# Mutational analysis of a minibinder against a DUF6314 protein

Target, a DUF6314 domain-containing protein from Rhodobacterales: MSLPRRLSDFEGHWSLTRTILDMQAGQVVQADGHTVLSPTEDGLIYDEEVTLRVPRQAEMKGTRRYLWHAAGEAIAINFDDGRYFHRLALGQAHASDHHDCPPDSYYAVYDFSAWPVWSVRWIVSGPRKSYEMSTEYRLR

Starting minibinder, 69 residues: MDDYEIEAERNGDEITVYVRRKGSPRVAKARASADDPDRLVLEYLFSDGDLDVPIALFPAVQEASEAAR

The two are predicted to dock like this:
Amino acid sequence: MSLPRRLSDFEGHWSLTRTILDMQAGQVVQADGHTVLSPTEDGLIYDEEVTLRVPRQAEMKGTRRYLWHAAGEAIAINFDDGRYFHRLALGQAHASDHHDCPPDSYYAVYDFSAWPVWSVRWIVSGPRKSYEMSTEYRLR
Amino acid sequence: MDDYEIEAERNGDEITVYVRRKGSPRVAKARASADDPDRLVLEYLFSDGDLDVPIALFPAVQEASEAAR
């Protein structure tokens, strides 16, 4: 079974598919697009671009940027302004972490059991926010 | 009730739409070309907890972009 063991194993171009179960709105949103993980002096820059399709609405594009850094046997993932977001432990088929920004909570579950196909599921809850976002990545 | 403020700004051929929950210092952004205001690129600092642009607001964000054309 192959597993990612270091930050550089993620470098490259990834296609992605995503499903958002928005429990607040009672909707399912589909998205697809790509992510590029590009090397820098200090790690990788994660750049995502997706097209979001919500029923009965015009399509929207979304982008996200994160900064990925090696942190021992893990990857530290920061927002693009450098603030810490969460940690991705390597060397195992499943990894999880959370990020609390009260009143909201964010839980991530990563699955590397089919590497180099990998996925993350975010479970997000708060007073006015409730969704589950699943993303599957495949090499392009 | 999640009260949000949505404002659009046009600078040349670029439209920027700002989304902020009332009482929050955090701002999510979306951008479009004035030639295609429906094709919004959502740019946001994901989640120090306040702002992904809520899916329920997507129509209002698109409407603000169109109005700023």

In the starting model, binder residues 40–42 paired backbone to backbone with the target strand carrying K61 and T63. The following binder loop reached target R83, F85, Y106 and Y131, and a helix lay against target V54 and M60. All structures and changes in binding reported here were computed, not measured. Mutations refer to the binder, and each variant was built on the current lead, initially the starting design.

## 1. R39Q+L40T

Against the current lead, R39Q+L40T was predicted to tie on binding. Glutamine removed a positive loop charge near target K61, while T40 preserved leucine's packing on target M60 and backbone hydrogen bond to K61. Neither mutation was kept.

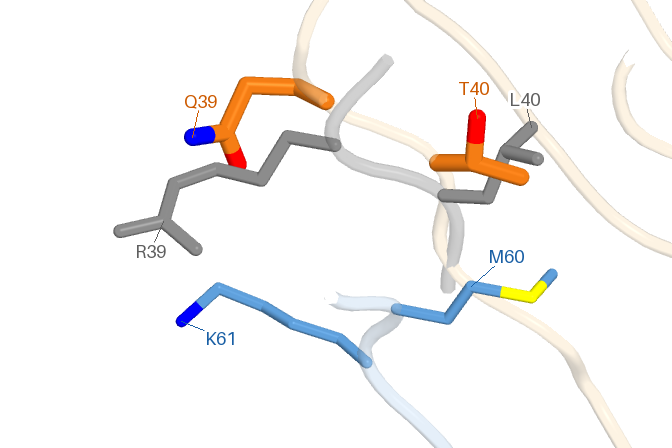
R39Q+L40T beside target M60 and K61, with old side chains gray, new ones orange and target residues blue. The close-ups each come from a single predicted structure, whose polar contacts are dashed; only those that persist from model to model count as bonds in the text.

## 2. D50R

For D50R, predicted affinity fell. Loop residue D50 had sat near the similarly charged target D104, so arginine might have seemed complementary. However, the variant could not be placed reliably on the target, leaving the cause unresolved.

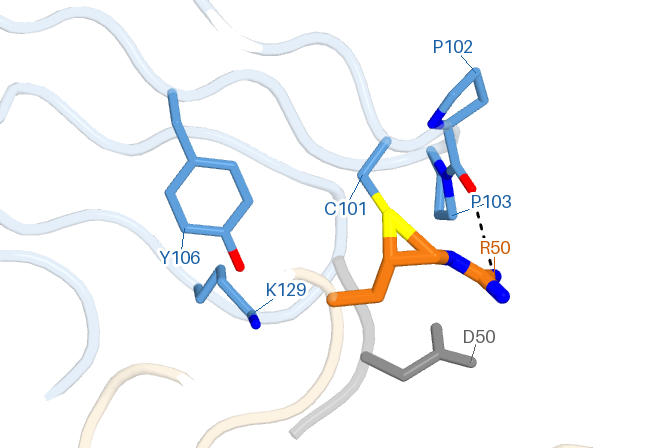
D50R with target C101, P102, P103, Y106 and K129.

## 3. D48F+Q62N

Modelled with the target, D48F+Q62N seemed no different as a binder. Loop position 48 traded a salt bridge with target R83 for packing on a largely aromatic target patch including F85, Y106, W122 and Y131. In the helix, N62 hydrogen-bonded to target Q57 instead of the A58 backbone and left M60. Gains and losses may have cancelled.

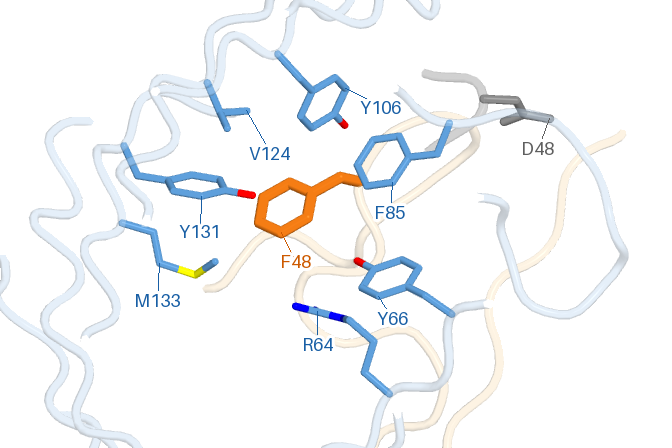
D48F near target F85, Y106, V124 and Y131, with the old binder laid onto the new pose.

## 4. F46E+F58M

F46E+F58M looked like a worse binder than the current lead in the prediction. Loop residue F46 had packed on target F85 and Y106, and helix residue F58 on target V54 and M60. No dependable pose emerged. Losing either ring, or putting a charge against aromatic surface, could have been responsible.

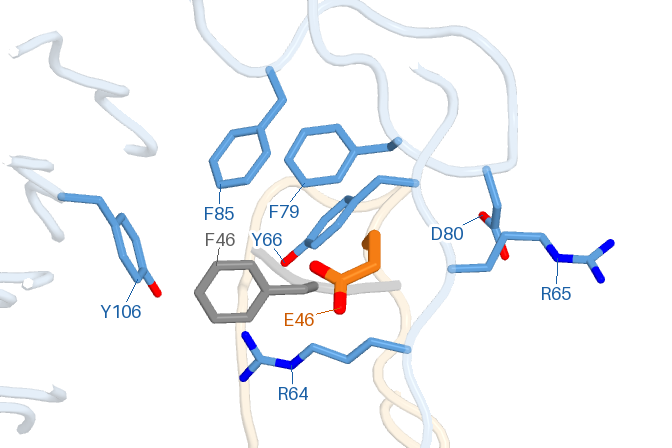
F46E with target R64, Y66, F79, F85 and Y106.

## 5. V41Y

For V41Y, computed affinity held steady. Tyrosine at this strand position packed on target K61 and T63 just as valine had, so the larger side chain found no new partner.

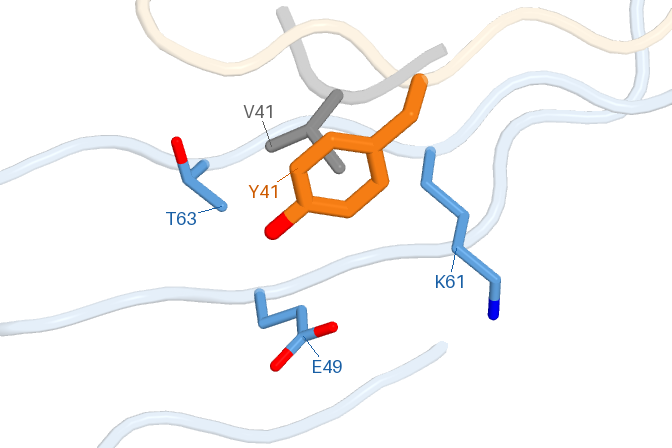
V41Y beside target E49, K61 and T63.

## 6. D2L+L42V

D2L+L42V likely tied with the current lead on predicted binding. Position 2 had no persistent target contact in either form. The shorter V42 lost packing on target M60 but kept the backbone pairing with K61 and T63, which probably held the strand in place.

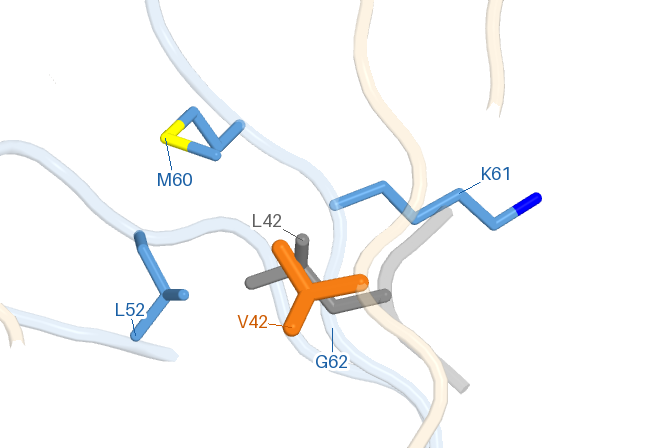
L42V with target L52, M60, K61 and G62.

## 7. L40P+L42Y

Expected affinity stayed level with L40P+L42Y, although the pose shifted. Proline, which lacks a backbone NH, lost the hydrogen bond to target K61, and neither new residue packed on target M60. Y42 stayed paired, and binder Y44 added a backbone bond to target T63, possibly compensating.

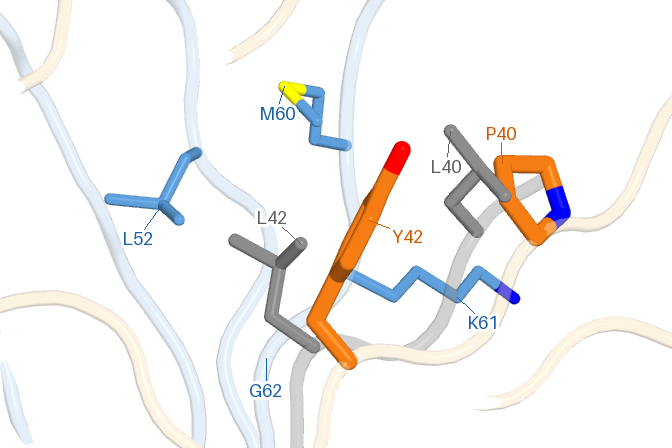
L40P+L42Y with target L52, M60, K61 and G62.

## 8. D2E+L40V

In the modelled complex, D2E+L40V appeared neither stronger nor weaker as a binder. Position 2 stayed clear of the interface, and V40 reproduced leucine's contacts with target M60 and K61. Position 40 thus seemed tolerant of smaller side chains.

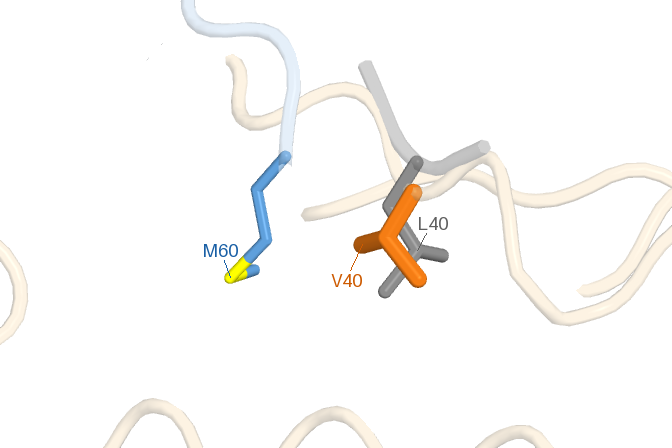
L40V beside target M60.

## 9. F46T+F58L

F46T+F58L was predicted to be a poorer binder than the current lead, and its placement was uncertain. The rings that had packed on target F85, Y106, V54 and M60 were again removed, this time without adding charge. At least one ring probably mattered, but neither was tested alone.

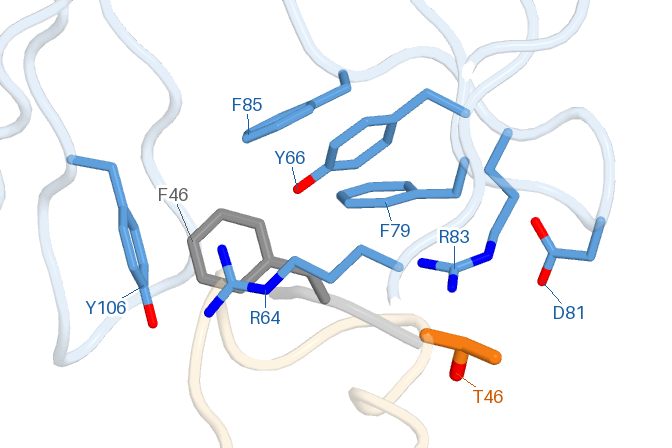
F46T near target Y66, F79, F85 and Y106, with the variant laid onto the earlier design's pose.

## 10. S47P+D52N

Computed affinity was about unchanged by S47P+D52N. In the binder loop, proline packed on target F85, Y106 and W122, where serine had made little contact. N52 lost the hydrogen bond to target Y131, and binder D48 lost its salt bridge with target R83. Added packing again accompanied polar losses.

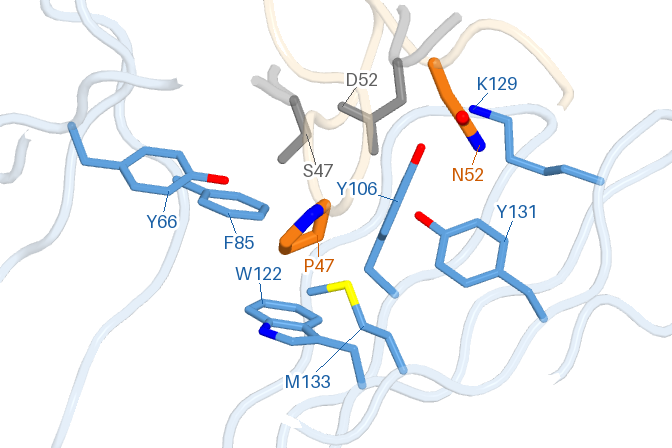
S47P+D52N near target F85, Y106, W122 and Y131, with the old binder laid onto the new pose.

## 11. F46W+Q62R

Against the current lead, F46W+Q62R won on predicted binding and took its place. Tryptophan kept position 46 aromatic but packed on target Y66 and F79 instead of F85 and Y106. The long arginine retained glutamine's contacts with target A58 and M60 and added a hydrogen bond to Q57. Either mutation could have outweighed the loss of the salt bridge between binder D48 and target R83.

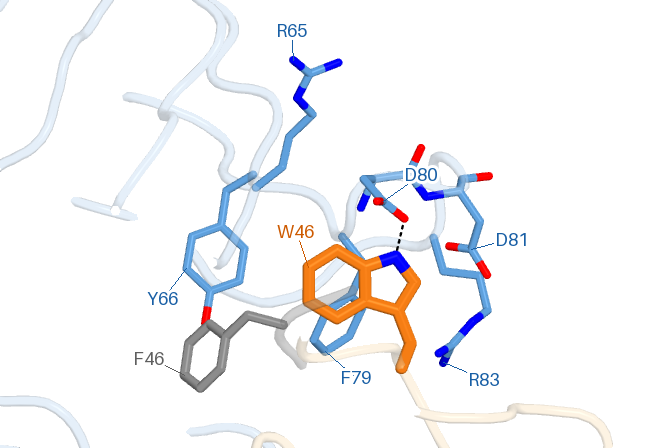
F46W near target R65, Y66, F79 and D80, with the old binder laid onto the new pose.

## 12. L42F

With L42F, predicted affinity rose sharply, and the variant became the current lead. Like leucine, phenylalanine packed on target M60 and paired with K61 and T63. The gains lay further along the binder: Y44 packed on and hydrogen-bonded to target D80, and L45 formed a backbone bond with target T63. Binder W46 and I55 lost some packing. The ring may therefore have acted by seating the following loop better.

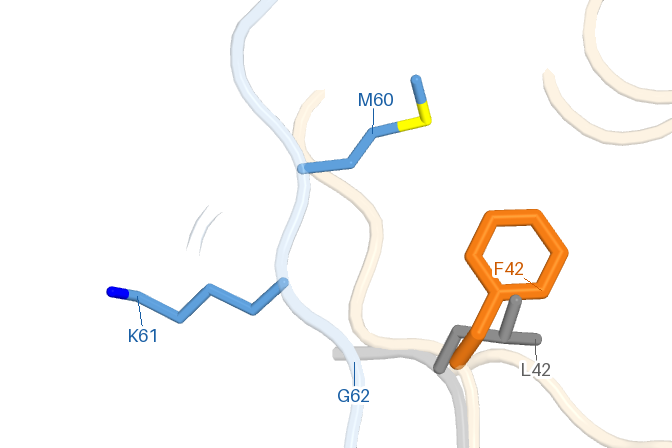
L42F with target M60, K61 and G62.

## 13. I55L

Modelled with the target, I55L seemed no different as a binder. This helix position extended its packing from target D22 to A25, Q27, V29 and V54. However, binder F42 lost contact with target M60, and binder L45 and W46 lost backbone bonds, perhaps offsetting the gain. I55 was retained.

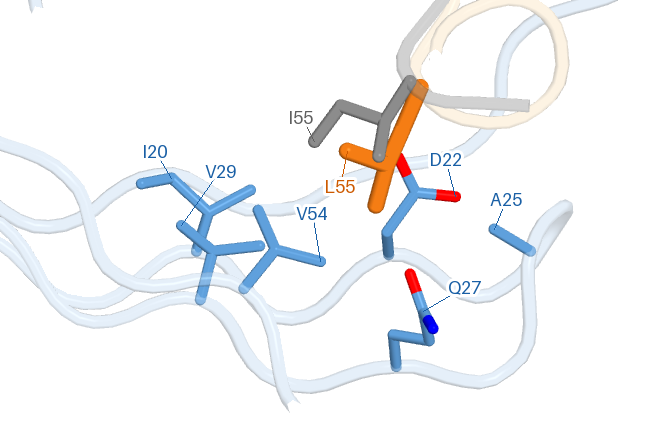
I55L with target D22, A25, Q27, V29 and V54.

## 14. P54Q+I55M

P54Q+I55M looked like a far worse binder in the prediction. P54, just before the helix, had packed on target R128, and I55 on target D22. Two more flexible residues may have loosened this junction, but without a trustworthy pose that remained conjecture.

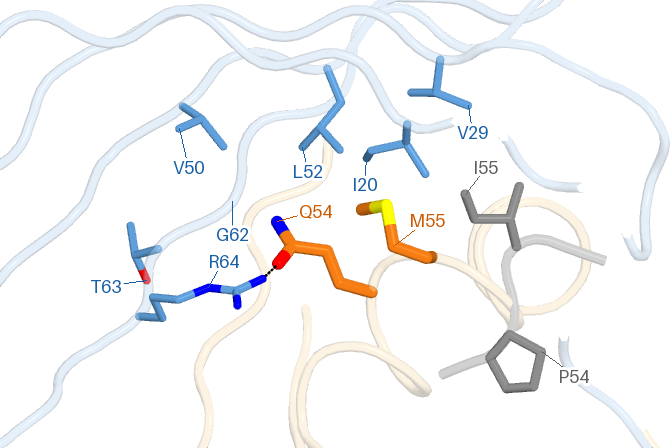
P54Q+I55M with target I20, V29, V50, L52 and R64.

## 15. R21E

For R21E, computed affinity declined steeply. Arginine on the binder's second strand had only grazed target R128, whereas glutamate formed a salt bridge with it. The pose shifted, and packing was lost between binder Y4 and target R128 and between binder Y44 and target D80. The new charge pair may have pulled the binder out of a better arrangement.

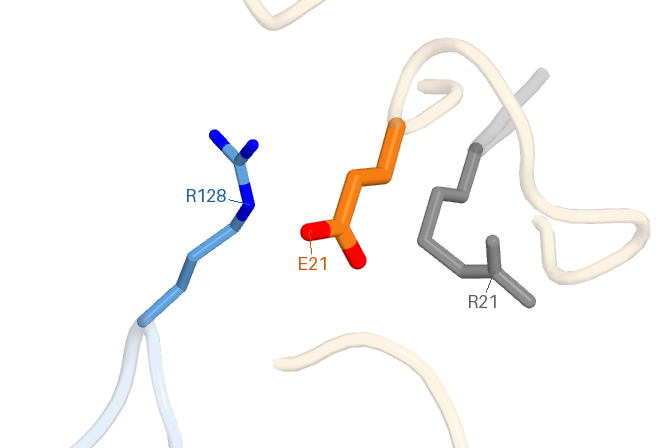
R21E beside target R128.

## 16. F42V

F42V lost to the current lead by a wide margin on predicted binding. Valine kept the contacts with target M60, K61 and T63, but binder Y44 lost its hold on target D80, which had appeared with L42F. Together with the earlier ties for variants carrying V42 or Y42, this suggested a particular benefit of phenylalanine, relayed through the loop.

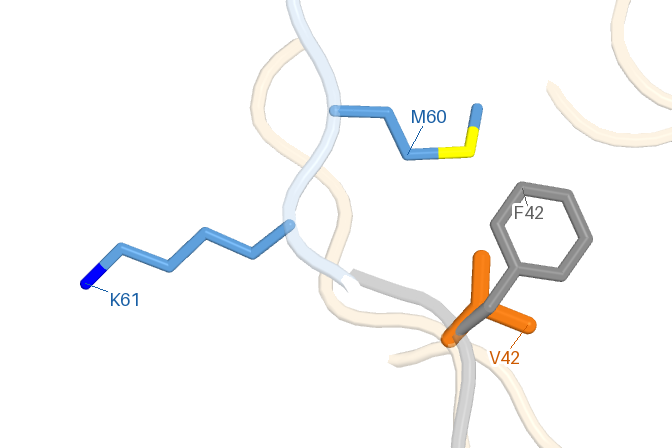
F42V with target M60 and K61.

## 17. W46F+S47G

Expected affinity rose with W46F+S47G, which became the current lead. In the lead carrying F42, W46 had occupied a mostly hydrophobic target surface including I20, L52, Y131 and M133. F46 kept those four contacts and a backbone bond to target R64, while G47, like serine, made little contact. Binder Y44 gained hydrogen bonds to the backbone of target R65 and D80. The smaller ring or glycine's flexibility may have let the loop settle.

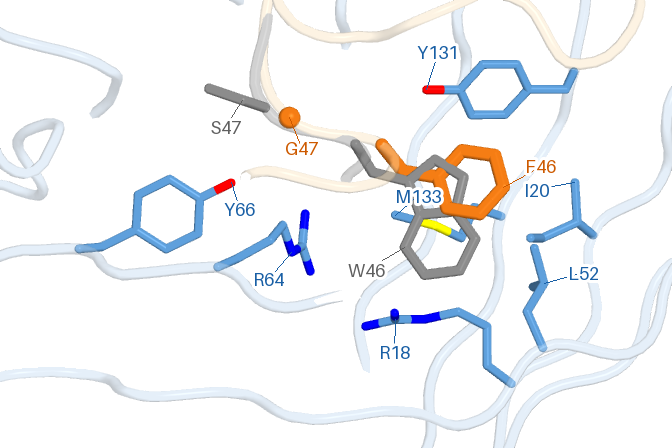
W46F+S47G with target I20, L52, R64, Y131 and M133.

## 18. G47V

In the modelled complex, G47V appeared to be a weaker binder and was not kept. Valine packed on target F85, Y106, W122, Y131 and M133, which glycine had left largely untouched, but binder L45 lost its backbone bond with target T63. Filling this patch may have strained the loop's pairing with the target.

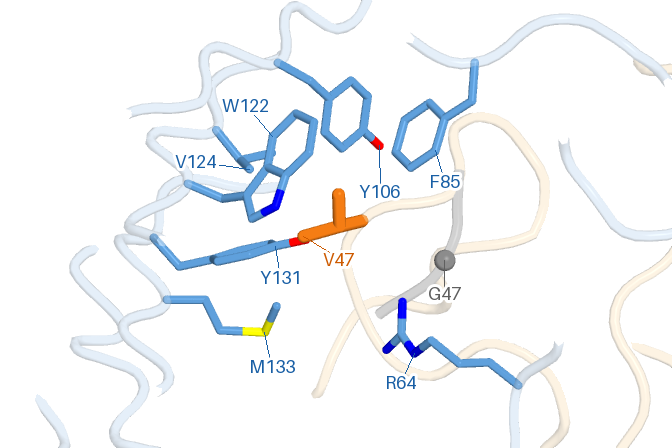
G47V with target F85, Y106, W122, Y131 and M133.

## Final design and interface requirements

The best design came from variant 17 and was predicted to bind far better than the start, with a confidently modelled interface. Because position 46 returned to phenylalanine, its net mutations were L42F+S47G+Q62R.

Final sequence: MDDYEIEAERNGDEITVYVRRKGSPRVAKARASADDPDRLVFEYLFGDGDLDVPIALFPAVREASEAAR

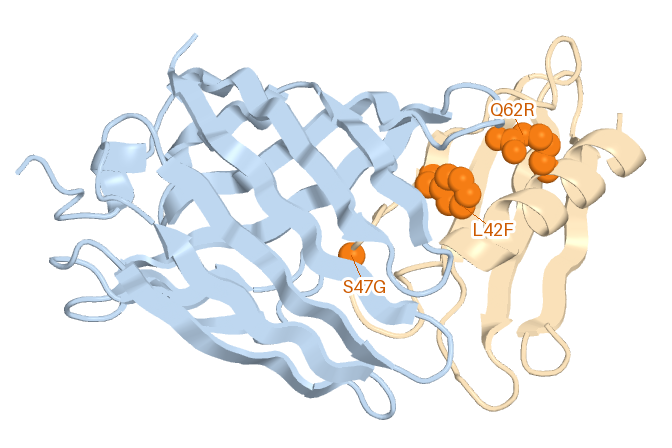
The final complex, with the target pale blue, the binder pale orange and side chains that differ from the start as orange spheres.

The predictions favored a binder whose residues 40–45 paired through their backbone with the target strand at K61 and T63. Phenylalanine at 42, packed on target M60, gave the clearest single gain, accompanied by binder Y44 engaging target D80. The best model also had an aromatic residue at 46 against target I20, L52, Y131 and M133, glycine at 47, F58 against target V54 and M60, and R62 hydrogen-bonded to target Q57 and A58. The separate contributions of positions 46, 58 and 62 were not isolated. Binder positions 40 and 41 tolerated the substitutions tried.

The predictions argued against removing both rings at 46 and 58, replacing P54 and I55 together, or reversing the charge of D50 or R21, the latter forming a salt bridge with target D104 in the final model. Extra packing from positions 47 or 48 into the target's aromatic patch brought no net benefit. New contacts appeared to be of little value when they cost the backbone pairing or the placement of the loop.